Mutational analysis of a minibinder against a Flavobacteriaceae response regulator

The target is a Flavobacteriaceae response regulator containing a CheY-like receiver domain and an HTH DNA-binding domain, and the sequence used may cover only one domain.

Target sequence: MKTINAICLIDDDPITIFSVKKLIEVTKITQQVISFNNGIEALDYYKNTSTELFPTLILLDLNMPIIDGWEFIDAFSKLEISKKTFIYILTSSINPEDIKKVDEYDKKHPFSIKHLIKPVTKEKLNELAISICN

Starting sequence of the 90-residue minibinder: SRLVREFVEILVEVFRRVETLPDTEEARNGLVGEQAVLVDLMRKQFSGSEQIEVVRRTLESVRLGNLTPGREEVVRRQRQLFRDLVAEAQ

In silico complex, binder last:
């Protein structure tokens, strides 16, 4: 079964960090999860890691200290990463304006940007993995 | 056990968020949904009712302030999920 090489989880919410890590253990969609409580640390990781090891999937919360999720995406795009990367924005809202902004960002950048409505569940992670790996 | 303590600590955090929960249906459903995910994880990771009962008892002992009727309903729903989980495990 094809799996995701690694998942980068960027969220300052300890509940989300705990639950997603446990869900990954249960679903086995990846061998590795790397988590950061803010976008700056995640950017530093990408700057200091070889392209071959870049996590293919980023799960990204919008409301974070220091820089928000939109600011993270803008900064991430400047790294000019050639490896195919999937960003899923974790949102608690079906707010049409946020969904429209996700769509605009997806068109603007060379990497995939989609949204995932919280809570992150086993079923949602499995569906996401199928979409990315197939 | 260590796993029981980890779940208790996270679930207490979920319960305490009720004290500052926005008074909207979306916020209430979101918090209950997060707890439901944690309950499902417990169902998969604990083999017996004794561990689940420890978590349930601990959560029932948590004292919460700032309870509006909407927040009280959330607490009631959250506690019921654990009572149901204990019953399933027996």
């Amino acid at each position: 079964m094809k799996t995701i090489n690694a998942i980068c989880l960027i969220d300052d919410d300890p509940i989300t960090i705990f639950s997603v890590k446990k869900l990954i253990e249960v679903t086995k969609i990846t061998q590795q999860v790397i988590s950061f409580n803010n976008g700056i640390e995640a950017l530093d990781y990408y700057k200091n890691t070889s392209t071959e090891l870049f996590p293919t999937l980023i799960l990204l919360d919008l409301n974070m200290p220091i820089i928000d999720g939109w600011e993270f995406i803008d900064a991430f795009s400047k790294l000019e990463i050639s490896k195919k990367t999937f960003i899923y924005i974790l949102t608690s809202s079906i707010n049409p304006e946020d969904i429209k902004k996700v769509d605009e960002y997806d068109k603007k950048h060379p990497f995939s940007i989609k949204h995932l409505i919280k809570p992150v569940t086993k079923e949602k992670l499995n569906e996401l993995a199928i979409s990315i790996c197939n | 056990s260590r796993l029981v303590r980890e779940f208790v600590e996270i679930l207490v955090e979920v319960f305490r968020r009720v004290e500052t929960l926005p008074d909207t249906e979306e916020a209430r459903n979101g918090l209950v949904g997060e707890q439901a995910v944690l309950v499902d994880l417990m169902r998969k990771q604990f083999s017996g009712s004794e561990q689940i009962e420890v978590v349930r008892r601990t959560l029932e002992s948590v004292r919460l302030g700032n309870l509006t009727p909407g927040r009280e309903e959330v607490v009631r729903r959250q506690r019921q999920l654990f009572r149901d989980l204990v019953a399933e495990a027996q």

All structures and binding effects described here are computed predictions, and none has been measured.

The first step mutates binder Leu3 to Asp and Arg17 to Tyr, and is predicted to be strongly deleterious relative to the starting design, which remains the parent sequence. Both positions lie in helix 1. Leu3 only grazes target Lys22, whereas Arg17 forms a salt bridge with target Asp13 and rests against Ile15. Tyrosine cannot supply that positive charge, which may explain why the variant has no reliable binding pose, although Asp3 could also contribute.

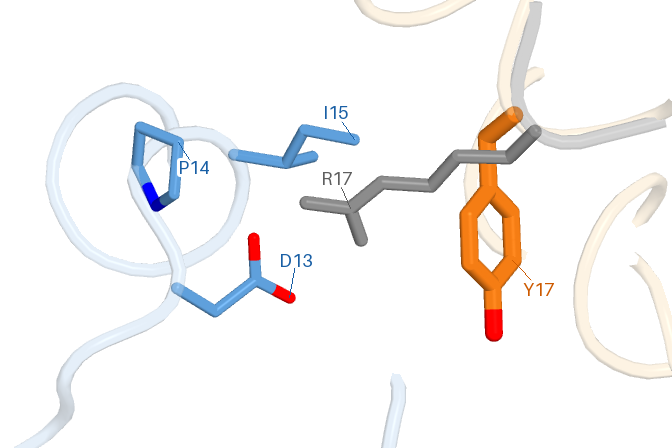
Binder Arg17 to Tyr, overlaid on the parent pose near target Asp13, Pro14 and Ile15, with the old side chain gray, the new one orange and target residues blue. Throughout, dashed lines are the polar contacts of just the one model drawn; the text goes by what most predictions agree on, which may be fewer bonds.

Mutating binder Glu6 to Gln together with Leu41 to Phe greatly reduces predicted binding. In the parent sequence, Glu6 lies against target Phe18 and pairs with Lys22, while Leu41, on helix 2, contacts Lys22 and Leu23. Glutamine keeps the shape of glutamate without its charge, and phenylalanine adds a bulky ring. Either could account for the uncertain placement of the variant, which is discarded.

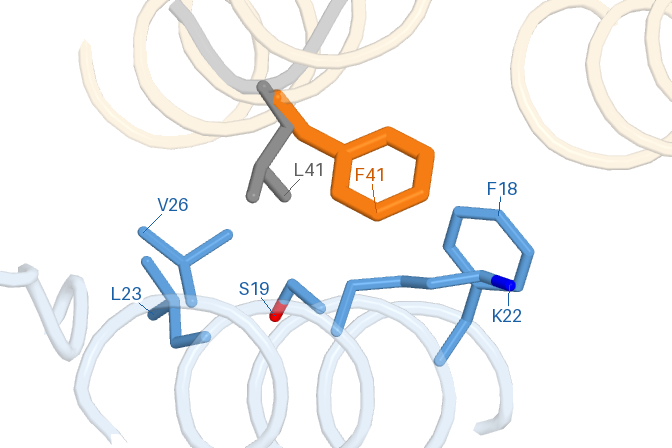
Binder Leu41 to Phe, overlaid on the parent pose beside target Phe18, Ser19, Lys22, Leu23 and Val26.

The next step changes only binder Glu6 to Trp, and the design ranks far lower. An indole ring could in principle stack against target Phe18, but it cannot replace the salt bridge to Lys22, and no dependable pose emerges. Position 6 therefore matters in its own right, perhaps through its charge.

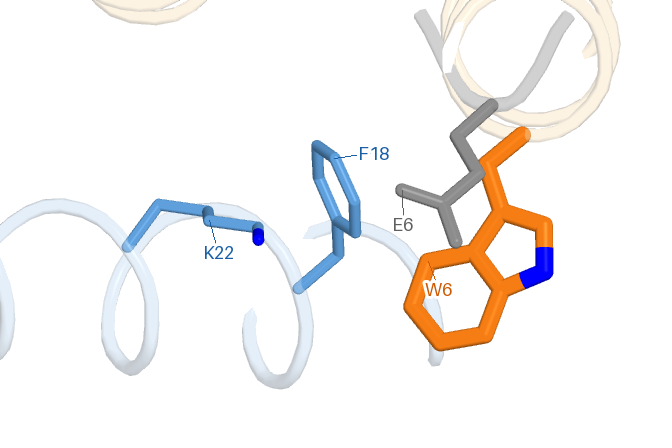
Binder Glu6 to Trp beside target Phe18 and Lys22.

Binder Glu6 to Arg, combined with Glu13 to Gln, is expected to hurt considerably. Arginine would put a positive charge beside target Lys22, turning attraction into repulsion. The mutation at position 13, which contacts target Ile15 from helix 1, is chemically milder, but without a credible model of the complex its share cannot be judged.

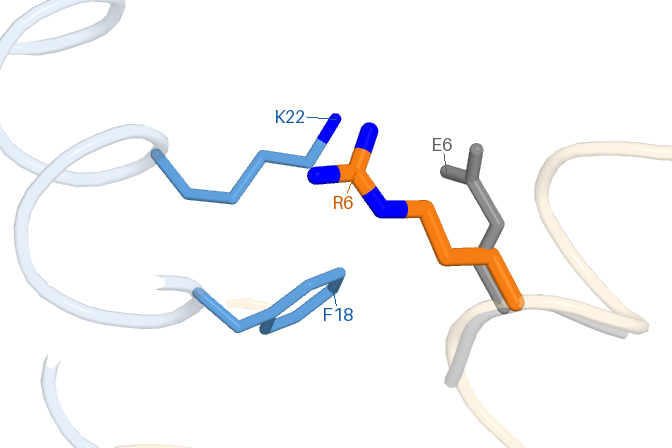
Binder Glu6 to Arg, overlaid on the parent pose near target Phe18 and Lys22.

The single mutation of binder Leu41 to Thr is predicted to be highly deleterious. Threonine is shorter, more polar and less favorable in a helix, and it probably cannot cover target Leu23 and the aliphatic part of Lys22 as leucine does. This mutation is enough to leave the binder without a well-defined position on the target.

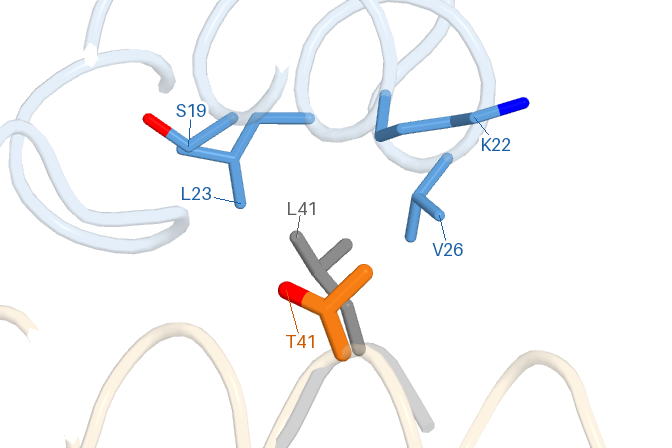
Binder Leu41 to Thr, overlaid on the parent pose among target Ser19, Lys22, Leu23 and Val26.

With binder Leu3 to Ala and Leu41 to Ala, the design ranks much worse and again cannot be placed reliably. Leu3 has little contact to lose, so the shortening of Leu41 over target Lys22 and Leu23 is the likelier cause. Since alanine suits a helix well, the result points toward lost hydrophobic contact.

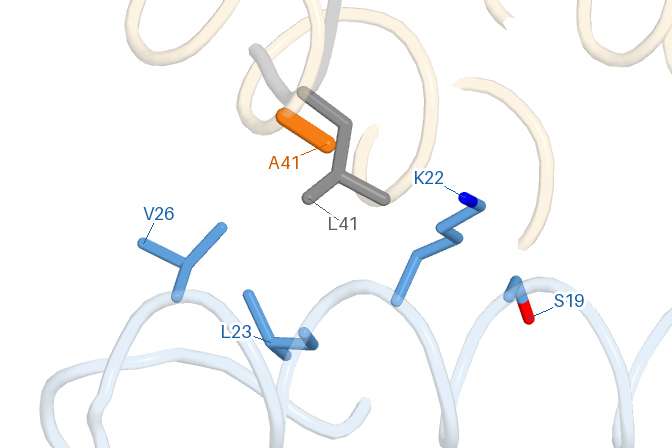
Binder Leu41 to Ala near target Ser19, Lys22, Leu23 and Val26.

Binder Arg17 to Lys and Glu34 to Asp together reduce predicted binding sharply. Both parent residues sit near target Asp13, which attracts Arg17 and presumably repels Glu34 on helix 2. The mutations preserve both charges, yet the pose becomes uncertain. The reach and hydrogen-bonding geometry of arginine may matter, or the shorter aspartate may fit poorly.

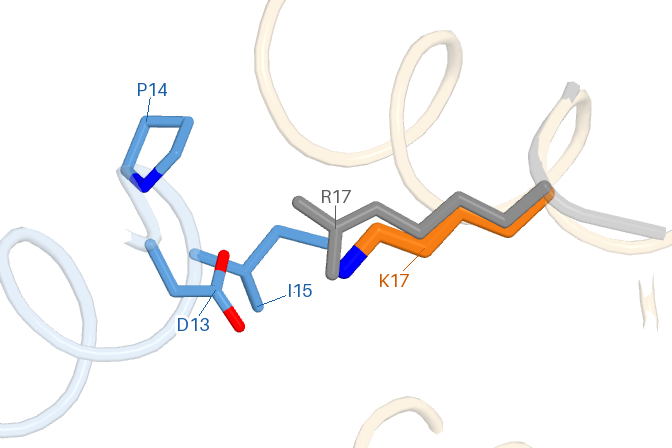
Binder Arg17 to Lys, overlaid on the parent pose near target Asp13, Pro14 and Ile15.

Mutating binder Arg17 to Met and Lys44 to Arg is also expected to hurt greatly. Methionine might still lie against target Ile15, but it gives up the salt bridge to Asp13. On helix 2, Lys44 contacts target Val26 close to the like charge of Lys122, a repulsion that arginine would retain. The prediction offers no convincing pose, and the starting design remains the parent sequence.

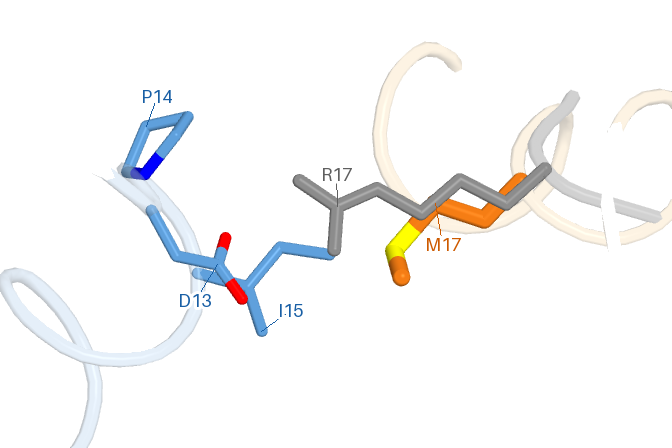
Binder Arg17 to Met, overlaid on the parent pose near target Asp13, Pro14 and Ile15.

The following step mutates binder Glu13 to Leu, and predicted binding is greatly improved. Glutamate contacts target Ile15, whereas leucine reaches both Ile15 and Pro14, and elsewhere binder Val37 gains contact with target Thr121. Proline and isoleucine present a nonpolar surface, so the benefit plausibly comes from covering it with a hydrophobic side chain that carries no charge to desolvate. The Leu13 variant becomes the parent sequence.

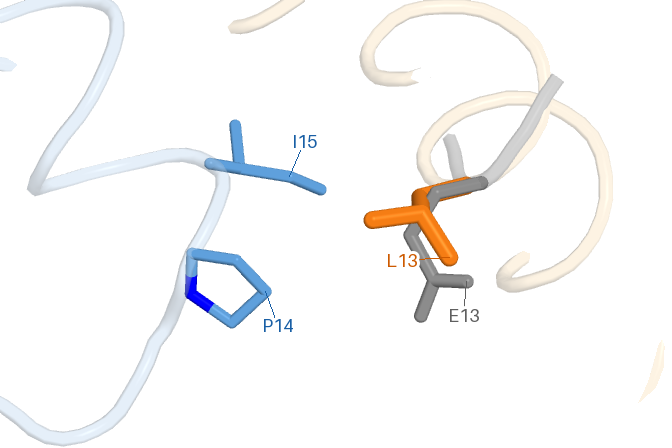
Binder Glu13 to Leu beside target Pro14 and Ile15.

On this background, binder Gly33 to Tyr with Val37 to Leu ranks far lower. These helix 2 positions face a target loop, with Gly33 just brushing Pro119 and Val37 nestled against Leu23, Pro119 and Thr121. Both mutations add volume where the chains already meet, so crowding is a reasonable explanation for the loss of a reliable pose.

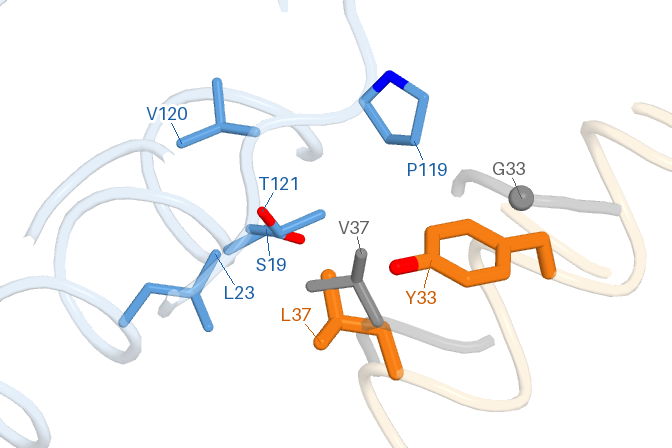
Binder Val37 to Leu and Gly33 to Tyr near target Ser19, Leu23, Pro119, Val120 and Thr121.

Binder Glu6 to Trp, now paired with Glu26 to Met, is predicted to be strongly deleterious. Glu26, on helix 2, lies against target loop residue Ser93, but the variant is too poorly placed to show what methionine does there. Trp6 removes the salt bridge to target Lys22 and has a large effect alone in the starting design, so it may well suffice here.

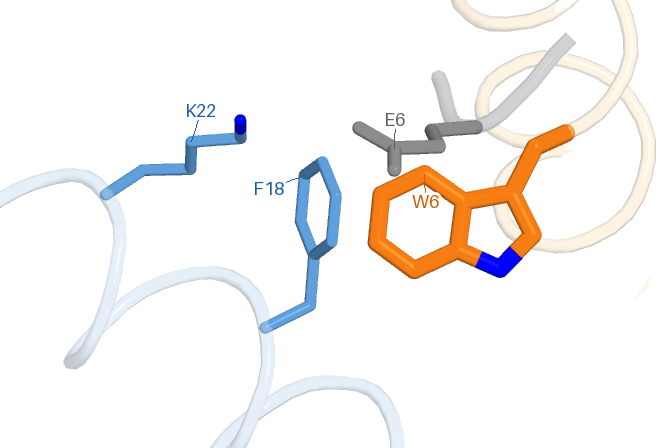
Binder Glu6 to Trp, overlaid on the parent pose near target Phe18 and Lys22.

Mutating binder Glu26 to Phe and Gln45 to Ala reduces predicted binding. Glu26 contacts target Ser93 and Gln45, also on helix 2, skims Lys22, Glu25 and Val26, but neither replacement keeps a steady contact. The binder shifts, so that its Ile10 meets target Pro14, its Glu34 meets Ile15 and moves away from Asp13, and its Arg28 hydrogen-bonds to the Ser92 backbone. These gains apparently do not offset the loss of the salt bridge from binder Glu6 to Lys22 and the packing of binder Phe7 against Phe18. The parent sequence is kept.

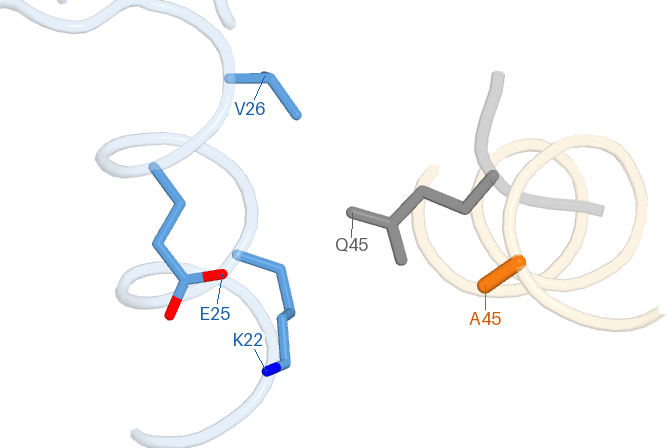
Binder Gln45 to Ala near target Lys22, Glu25 and Val26.

Binder Glu6 to Asn, made alone, ranks far worse and yields no trustworthy pose. Asparagine is small and polar, so excess bulk cannot be the general problem at this position. Like glutamine, tryptophan and arginine, it lacks a negative charge, which suggests that the salt bridge to target Lys22 is an anchor of the interface.

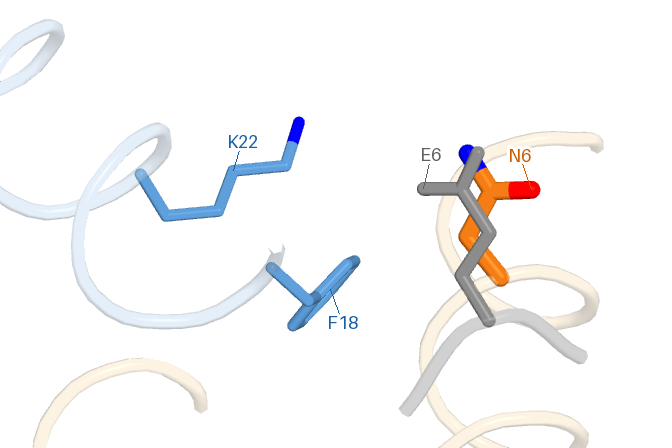
Binder Glu6 to Asn beside target Phe18 and Lys22.

The step combining binder Glu34 to Gln and Lys44 to Asp is predicted to be beneficial. Gln34 replaces a like-charge approach to target Asp13 with a hydrogen bond and also contacts Ile15. Asp44 stays against target Val26 and forms a salt bridge with Lys122, which lysine would repel. Elsewhere, binder Glu26 gains hydrogen bonds to target Ser92 and Ser93, while binder Val37 loses Thr121. Better charge complementarity is the likely explanation, though the credit cannot be divided between the mutations. Both enter the parent sequence.

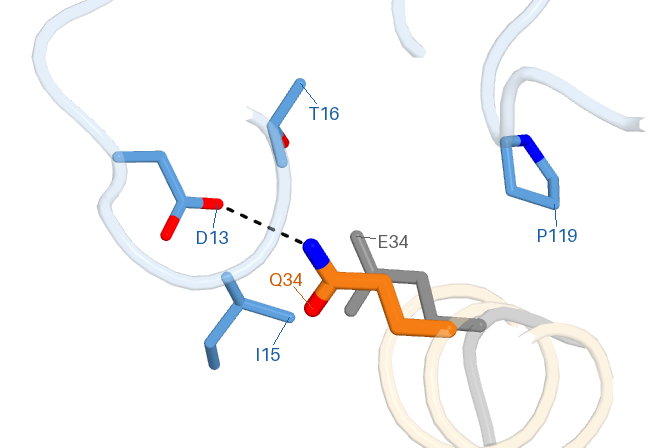
Binder Glu34 to Gln near target Asp13, Ile15, Thr16 and Pro119.

Binder Phe7 to Pro with Leu41 to Trp is expected to hurt severely, and the complex is no longer modelled with any certainty. Proline removes the ring that lies against target Phe18 and may distort helix 1. Tryptophan is probably too large for the space beside target Lys22 and Leu23. Every design with a smaller or larger residue at position 41 ranks far lower, consistent with a close fit for leucine.

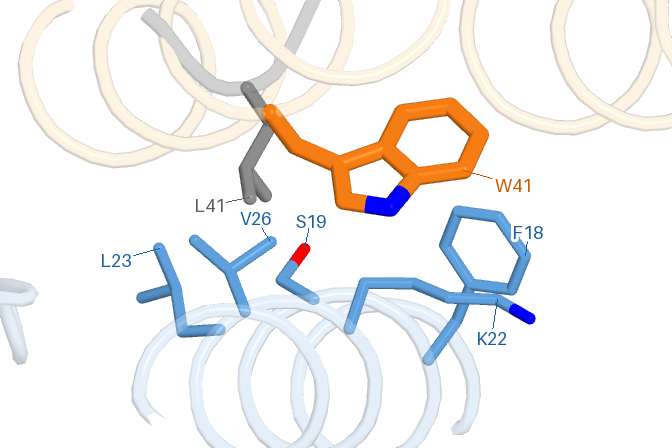
Binder Leu41 to Trp among target Phe18, Ser19, Lys22, Leu23 and Val26.

Mutating binder Gln35 to Met and Gln45 to Met improves predicted binding. Position 35, on helix 2, has no persistent target contact before or after. At position 45, the glancing contacts of glutamine give way to packing of methionine against target Lys22 and Val26, a surface suited to a flexible nonpolar chain. This is the more evident source of the gain, although an indirect effect of Met35 cannot be excluded. Both methionines are carried forward.

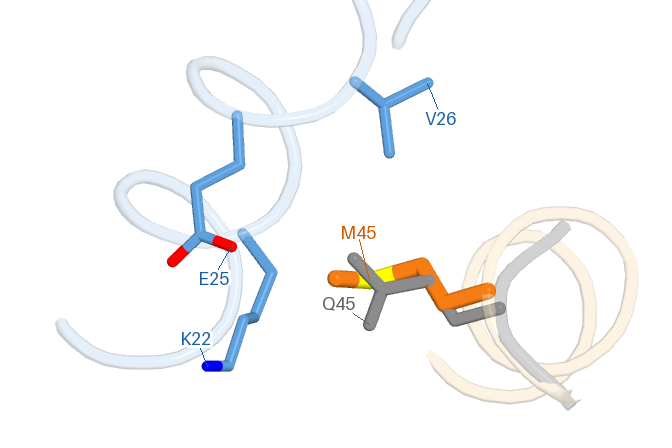
Binder Gln45 to Met near target Lys22, Glu25 and Val26.

With binder Phe7 to Glu and Asp40 to Tyr, the design ranks much lower. In the current parent sequence, Phe7 lies against target Phe18 and Lys22, and Asp40, on helix 2, forms a salt bridge with Lys122. The step thus gives up both aromatic packing and a charge pair, and either loss might explain why no pose is well supported.

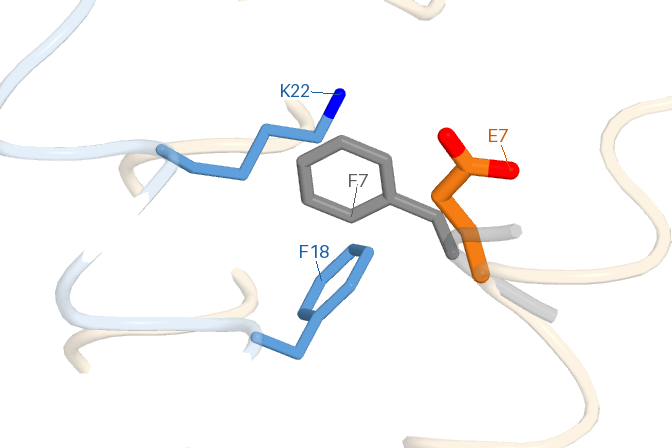
Binder Phe7 to Glu beside target Phe18 and Lys22.

Binder Leu3 to Tyr together with Val37 to Leu is predicted to be strongly deleterious. Tyr3 gains a hydrogen bond to target Glu25, but Leu37 only brushes Ser19, Pro119 and Val120, where valine sits firmly against Leu23 and Pro119. The hydrogen bonds from binder Glu26 to Ser92 and from Gln34 to Asp13 are lost, as is the salt bridge from Asp40 to Lys122. The longer leucine may unseat helix 2, in keeping with the earlier Leu37 variant, although neither step tests it alone.

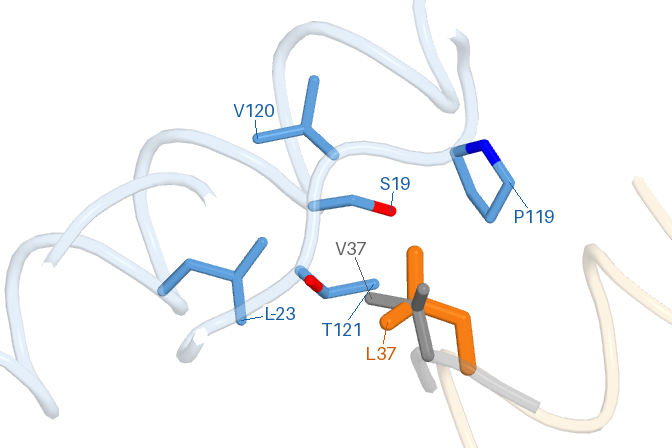
Binder Val37 to Leu near target Ser19, Leu23, Pro119, Val120 and Thr121.

Mutating binder Asp40 to Gly and Met45 to Arg reduces predicted binding. Glycine gives up the salt bridge to target Lys122 and may loosen the helix. Arg45 pairs with target Glu25, but it brings a positive charge close to Lys22 and lacks the packing that methionine provides, while binder Asp44 also loses contact with Val26. The new salt bridge appears not to repay these costs, and the parent sequence is retained.

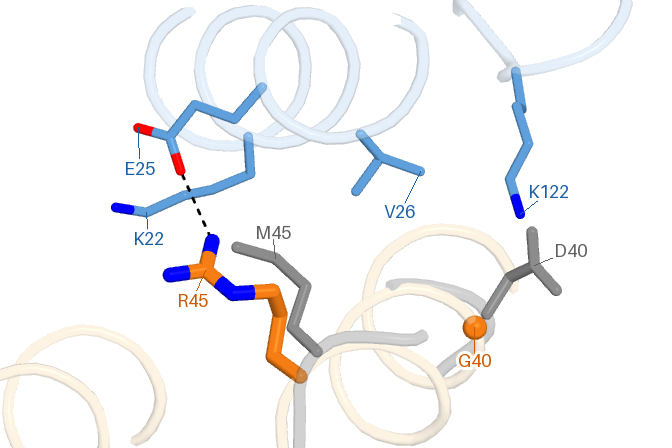
Binder Met45 to Arg and Asp40 to Gly near target Lys22, Glu25, Val26 and Lys122.

The best design overall carries Glu13 to Leu, Glu34 to Gln, Gln35 to Met, Lys44 to Asp and Gln45 to Met. It ranks far higher than the starting design, and its interface is predicted with confidence.

Final sequence: SRLVREFVEILVLVFRRVETLPDTEEARNGLVGQMAVLVDLMRDMFSGSEQIEVVRRTLESVRLGNLTPGREEVVRRQRQLFRDLVAEAQ

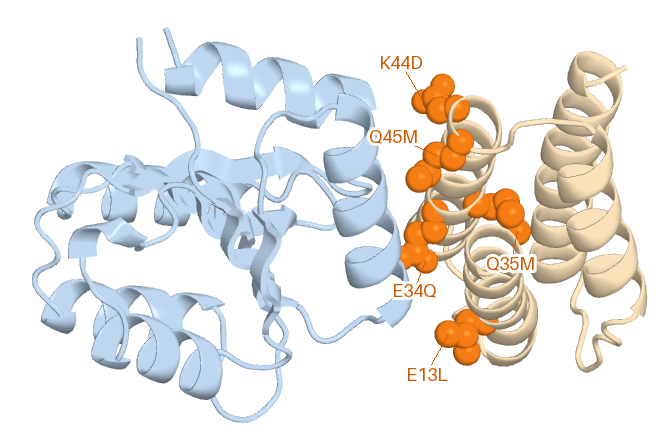
The final complex, with the target pale blue, the binder pale orange and the side chains that differ from the start shown as orange spheres.

The predictions favor a binder that covers the nonpolar faces of the target helices with closely fitting side chains. Binder Leu13, Ile10 and Val14 gather over target Ile15, with Leu13 extending to Pro14, while binder Phe7, Ile10 and Leu38 cover Phe18. Along helix 2, the preferred residues are a compact valine at 37 against target Leu23 and Pro119, leucine at 41 against Ser19, Lys22 and Leu23, and methionine at 45 against Lys22 and Val26. Around this core, the predictions favor complementary polar groups: binder Glu6 for target Lys22, Asp40 and Asp44 for Lys122, Arg17 and a neutral Gln34 for Asp13, and Glu26 for Ser92 and Ser93.

The clearest evidence, from single mutations, supports the acidic residue at binder position 6 and the leucines at 13 and 41; the other preferences rest on paired mutations or modelled contacts. The predictions argue against removing the charge at 6, resizing Leu41, replacing Phe7 or Arg17, adding bulk at 33 and 37, and placing like charges beside target Asp13, Lys22 or Lys122.